Biochemist: The target is the MmyB-like transcription regulator ligand binding domain-containing protein.

Target sequence: MQRHANAPGTVSHVPQALRQPPKDFERRLLSRNGRGDILAANHLGRALFSPVYADPVRPPNNARFVFLSPHATEFFRHWDEVANDTVAMLRAEAGRDLYDRRLTDLIGELSTRSEEFRRRWAAHNVRMHTTGVKLLHHPVVGDLDLPFETFPLPDSPSQFLLTYTAEPDSPSQDALNLLASWAATNDDTERSAPANDSQSADSSETPD

Starting minibinder: SRFEWIEKILDRILEIAKKSENKVKGLEKLREVIVNYGKDQSKEDKEALIKFLEKRGLPGLAAKALRKLKEAEE

Structural biologist: All the structures here, and every gain or loss in binding, are computed rather than measured.

Biochemist: The first mutation is K51R. The binder's Lys51, in helix 3, has no lasting contact with the target. How does the change affect affinity?

Structural biologist: It is predicted to raise it, so this variant becomes the parent sequence for subsequent mutations. Arg51 makes no lasting contact either. The binder's Lys29 gains a hydrogen bond to target Thr185, so any benefit may be indirect.

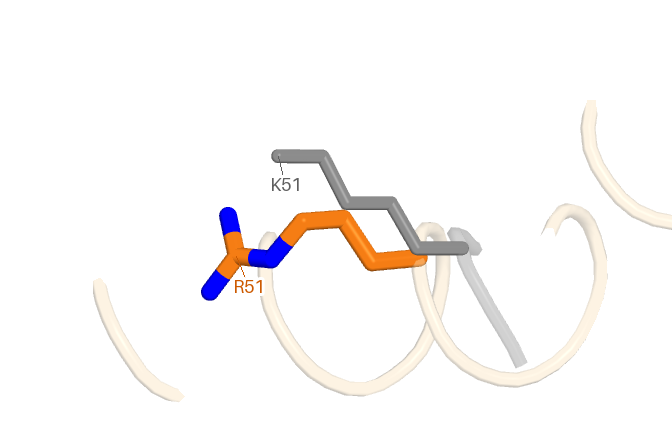
K51R, with the old side chain gray and the new one orange; target residues, otherwise blue, are too distant to appear. These views use one predicted model apiece and draw its polar contacts as dashes; the description keeps to bonds found in a majority of the models.

Biochemist: In binder helix 1, Arg12 hydrogen-bonds to the backbone of target His138, Pro139 and Val140. Does R12Y improve binding?

Structural biologist: No, predicted binding is far worse, and Arg12 stays. The variant cannot be placed reliably on the target. Tyrosine's hydroxyl probably cannot replace a guanidinium group that donates hydrogen bonds in several directions.

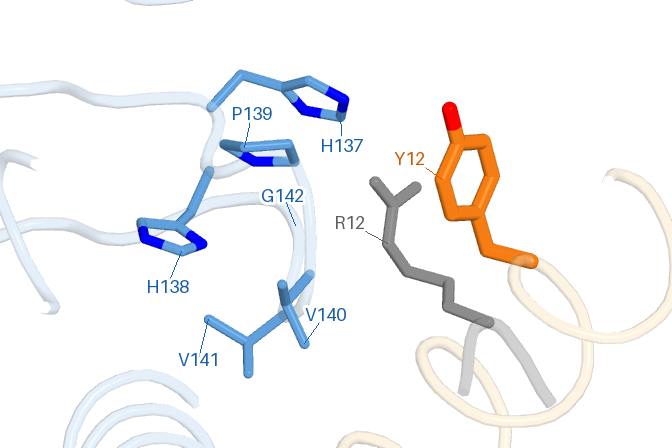
R12Y overlaid on the parent's pose, beside target residues His137 to Gly142.

Biochemist: Lys29, in binder helix 2, rests against target Trp182 and Thr185, and hydrogen-bonds to Thr185, Asn186 and the Trp182 backbone. Would K29E hurt the binder's grip?

Structural biologist: Yes, it should weaken it severely in the model, so lysine is kept. No convincing bound arrangement emerges. Glutamate reverses the charge and cannot donate those hydrogen bonds, a likely cause.

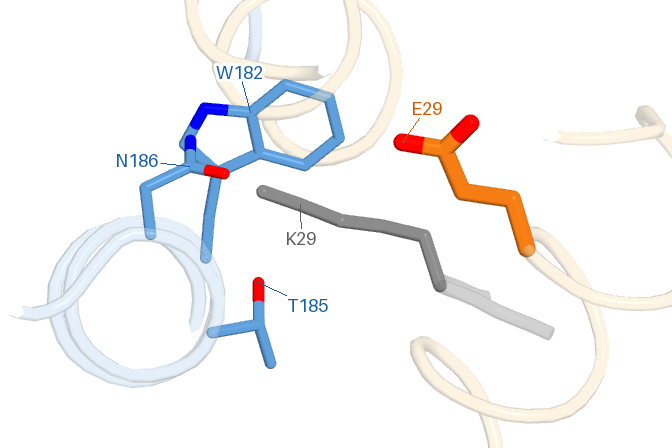
K29E overlaid on the parent's pose, with target Trp182, Thr185 and Asn186.

Biochemist: On the same helix, Glu32 lies against target Thr185. How does E32D change affinity?

Structural biologist: Predicted affinity rises, and E32D joins K51R in the parent sequence. Asp32 still touches Thr185, carrying the same charge on a shorter side chain. The contacts don't explain the gain.

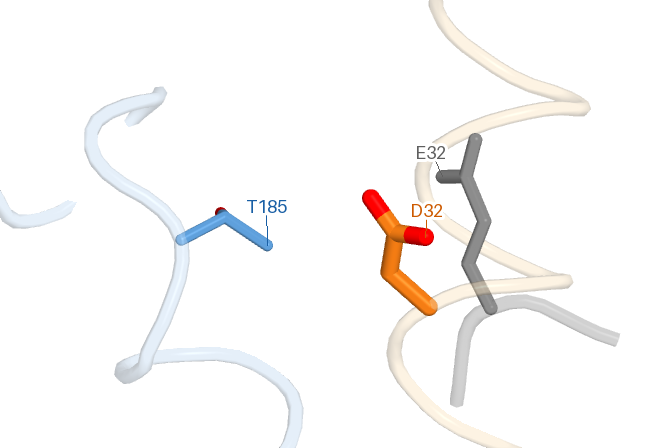
E32D beside target Thr185.

Biochemist: Ile9, in binder helix 1, nestles among target Val141, Ala175 and Leu178. Does I9V improve binding?

Structural biologist: No, the prediction is roughly neutral, and Ile9 remains. Valine keeps Val141 and Leu178 but loses Ala175, and the binder shifts. This nonpolar patch seems to tolerate a smaller hydrophobic residue.

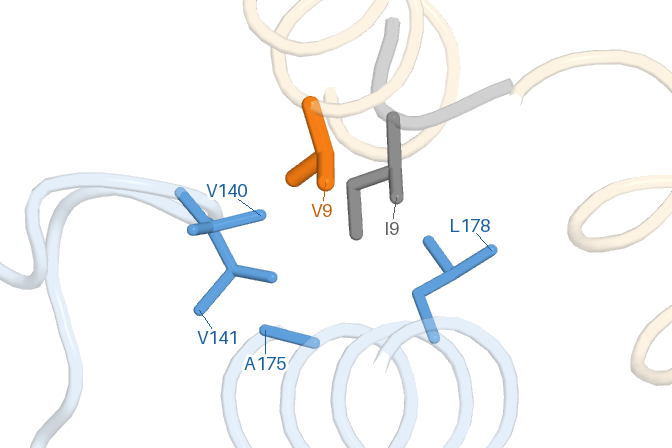
I9V among target Val140, Val141, Ala175 and Leu178.

Biochemist: The binder's Arg12 now hydrogen-bonds to the backbone of target His138 and Pro139 and touches Gly142. Would R12Q loosen the grip?

Structural biologist: Yes, a large loss is predicted, and the mutation is dropped. There is no dependable pose. Glutamine can donate hydrogen bonds, but it is shorter and, like tyrosine, uncharged. This target loop probably needs arginine's reach and charge.

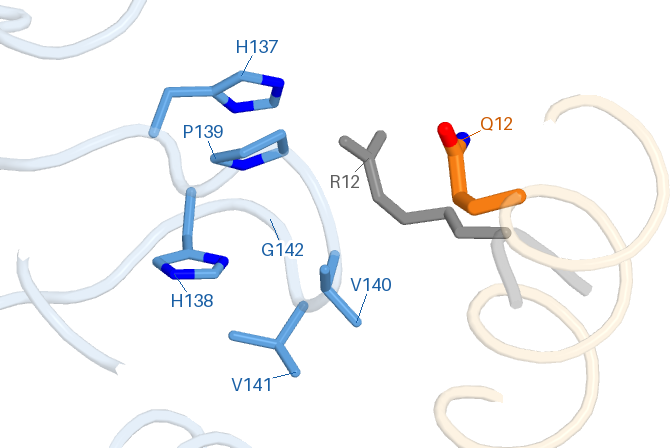
R12Q superimposed on the parent's pose, alongside target His137 to Gly142.

Biochemist: Leu61, in binder helix 4, only grazes target Asp208. What does L61V do to affinity?

Structural biologist: Computed affinity is about the same, so the parent sequence stands. Val61 has no persistent target contact, and the binder's Trp5 loses a hydrogen bond to the backbone of target Pro171. Position 61 appears to contribute little to the interface.

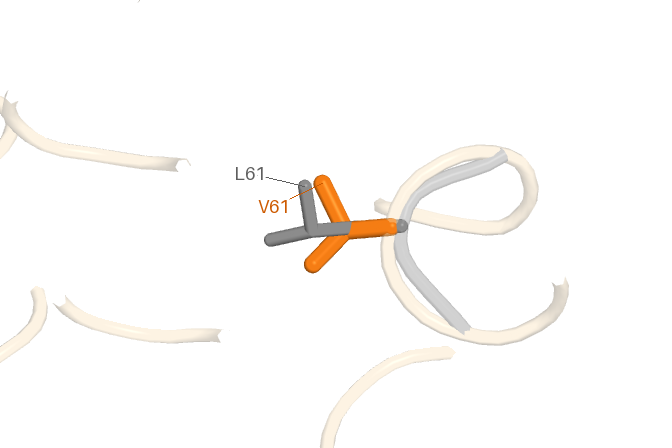
L61V with the parent laid onto the variant's pose and no target residue near enough to draw.

Biochemist: Lys23, in binder helix 2, has no stable partner on the target. Does K23V improve binding?

Structural biologist: No, modelled binding becomes much worse, and Lys23 is retained. The variant's placement is uncertain, and the contacts don't account for that. Valine is a poor helix former and might disturb the binder's fold, but this is a guess.

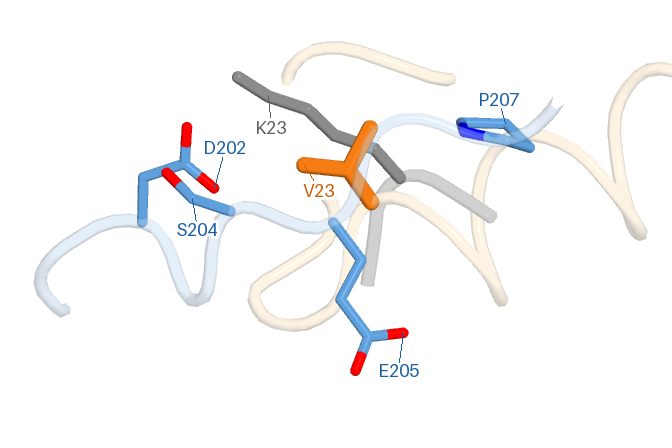
K23V overlaid on the parent's pose, with target Asp202, Ser204, Glu205 and Pro207.

Biochemist: Further along that helix, Tyr37 leans on target Asn177 and Leu178, while its backbone hydrogen-bonds to Ser181. Would Y37E hurt the grip?

Structural biologist: Yes, binding is expected to weaken sharply, so tyrosine stays. No reliable complex is predicted. Replacing an aromatic ring with a carboxylate probably removes the nonpolar surface that suits Leu178.

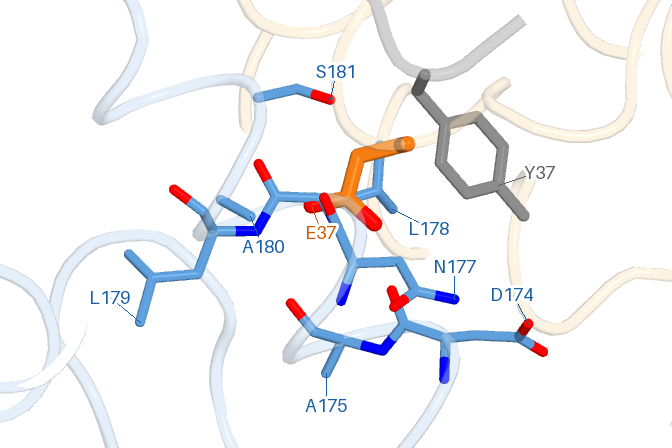
Y37E superimposed on the parent's pose, with target residues including Asp174, Asn177, Leu178 and Ser181.

Biochemist: Trp5, in binder helix 1, sits against target Pro171 and hydrogen-bonds to its backbone. How does W5N change affinity?

Structural biologist: It raises predicted affinity, and W5N enters the parent sequence. Asn5 merely brushes Pro171, so new contacts don't explain the result. A small, neutral polar residue may be easier to accommodate here than a bulky indole.

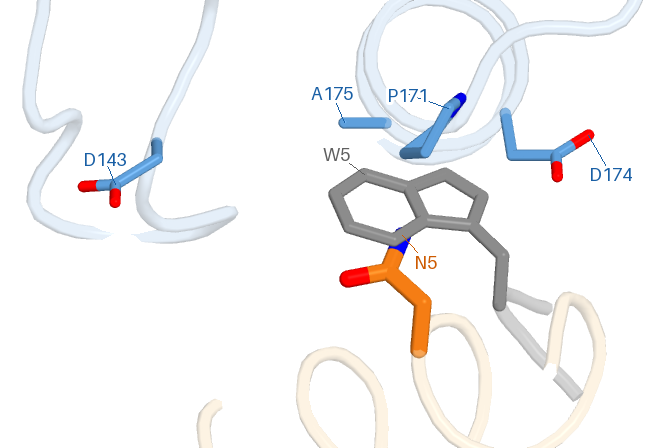
W5N near target Asp143, Pro171, Asp174 and Ala175.

Biochemist: The binder's Lys29 still touches target Trp182 and Thr185 and hydrogen-bonds to the Trp182 backbone. Does K29F improve binding?

Structural biologist: No, the prediction is far worse, and lysine stays. Phe29 contacts Trp182, Thr185 and Asn186, but without the hydrogen bond. The binder shifts, with its Val33 now touching target Thr185 and its Asn36 hydrogen-bonding there. Meanwhile, its Arg12 loses the bonds to target His138 and Pro139, and its Ile16 leaves target Val140. Together with K29E, this suggests that a positively charged donor here helps seat the whole binder.

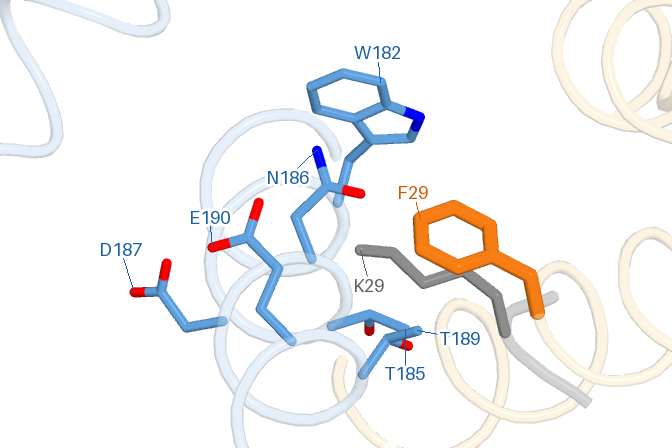
K29F with nearby target residues, including Trp182, Thr185 and Asn186.

Biochemist: Back to the binder's Ile9, against target Val141, Ala175 and Leu178. Would I9T weaken the hold?

Structural biologist: Yes, computed binding is weaker, so Ile9 is kept. Like valine, threonine retains Val141 and Leu178 and loses Ala175 as the pose moves. Since the two are similar in size, the likely cost is a hydroxyl in a hydrophobic patch.

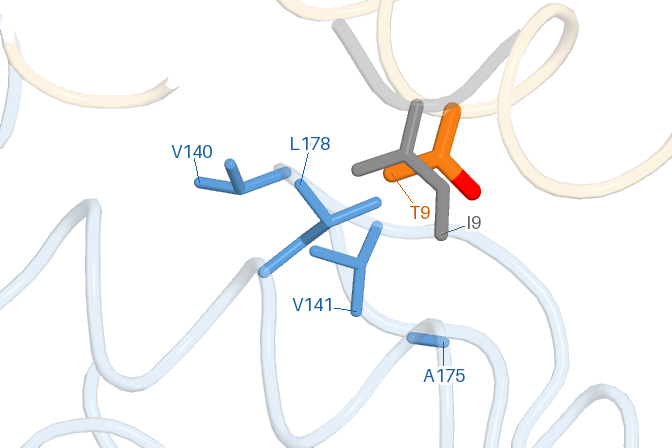
I9T among target Val140, Val141, Ala175 and Leu178.

Biochemist: Val33, in binder helix 2, fits against target Ser181 and Trp182. How does V33I affect affinity?

Structural biologist: It is predicted to lower it, and valine remains. Ile33 keeps both contacts and adds target Thr185, but the binder moves. Its Arg12 and Lys29 lose their hydrogen bonds to the target backbone at His138 and Trp182, respectively. The extra bulk probably nudges them out of position.

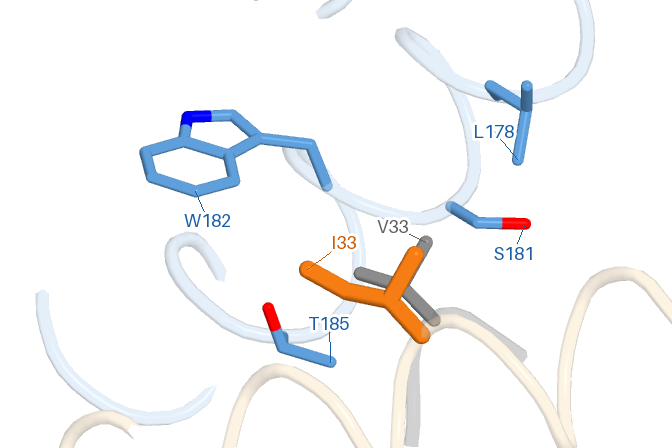
V33I beside target Leu178, Ser181, Trp182 and Thr185.

Biochemist: The binder's Tyr37 still meets target Asn177 and Leu178, with its backbone bonded to Ser181. Does Y37F improve binding?

Structural biologist: No, it is modelled as roughly neutral and isn't carried forward. Phe37 preserves those interactions despite a shift in pose. Set beside Y37E, this suggests that the ring matters more than the hydroxyl.

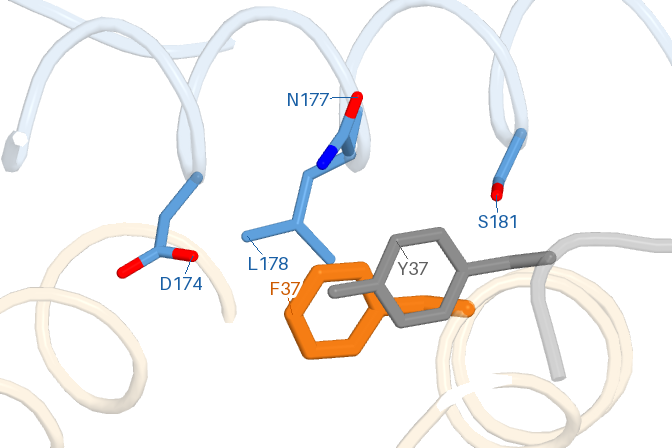
Y37F with target Asp174, Asn177, Leu178 and Ser181.

Biochemist: The binder's Asn5 makes only glancing contact with target Pro171. Would N5D hurt the grip?

Structural biologist: Yes, predicted binding falls steeply, so Asn5 stays. Asp5 does settle against Pro171, but it brings a negative charge that tryptophan and asparagine lack. Repulsion from the target's Asp174 is a possible reason.

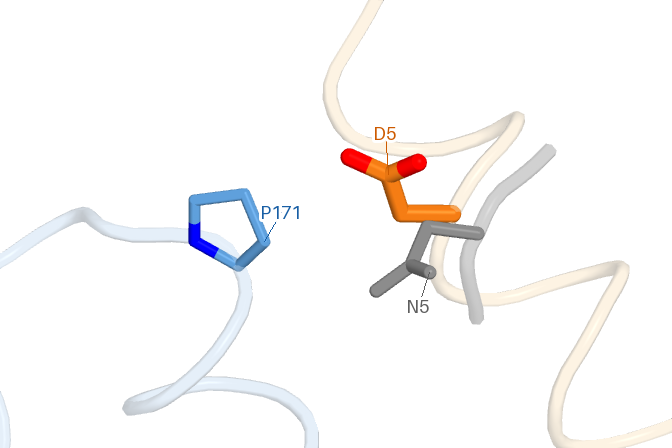
N5D beside target Pro171.

Biochemist: Which design comes out best overall?

Structural biologist: The one combining W5N, E32D and K51R. It is predicted to bind far better than the starting design, and its interface is modelled with confidence.

Final sequence: SRFENIEKILDRILEIAKKSENKVKGLEKLRDVIVNYGKDQSKEDKEALIRFLEKRGLPGLAAKALRKLKEAEE

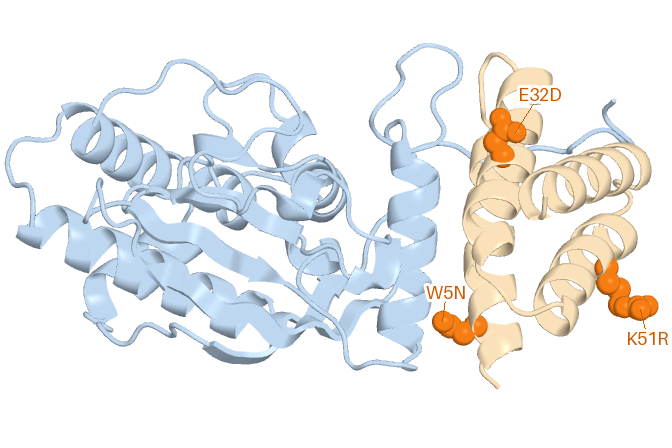
The final complex, with the target pale blue, the binder pale orange and the mutated side chains as orange spheres.

Biochemist: So what does this target want from a binder?

Structural biologist: The predictions favor a hydrophobic face on helices 1 and 2, flanked by polar anchors. The binder's Ile9 meets target Val141, Ala175 and Leu178, while its Ile13 and Ile16 cover target Val140 and Trp182. Binder position 9 accepts isoleucine or valine, position 33 prefers valine to isoleucine, and position 37 suits an aromatic ring.

The favored anchors are the binder's Arg12, bonding to the target backbone from His138 to Val140, and its Lys29, bonding to the backbone of target Trp182. Its Arg2 and Ile6 also meet target Asp174, the arginine through a salt bridge, and its Asn36 hydrogen-bonds to target Ser181, though no variant tests these or positions 13 and 16.

The predictions also favor Asn5, Asp32 and Arg51 in the binder, for less clear reasons. They argue against replacing Arg12 or Lys29, and against acidic residues at 5, 29 or 37, threonine at 9 and valine at 23. Extra packing appears to be a poor trade when it costs the anchors their hydrogen bonds.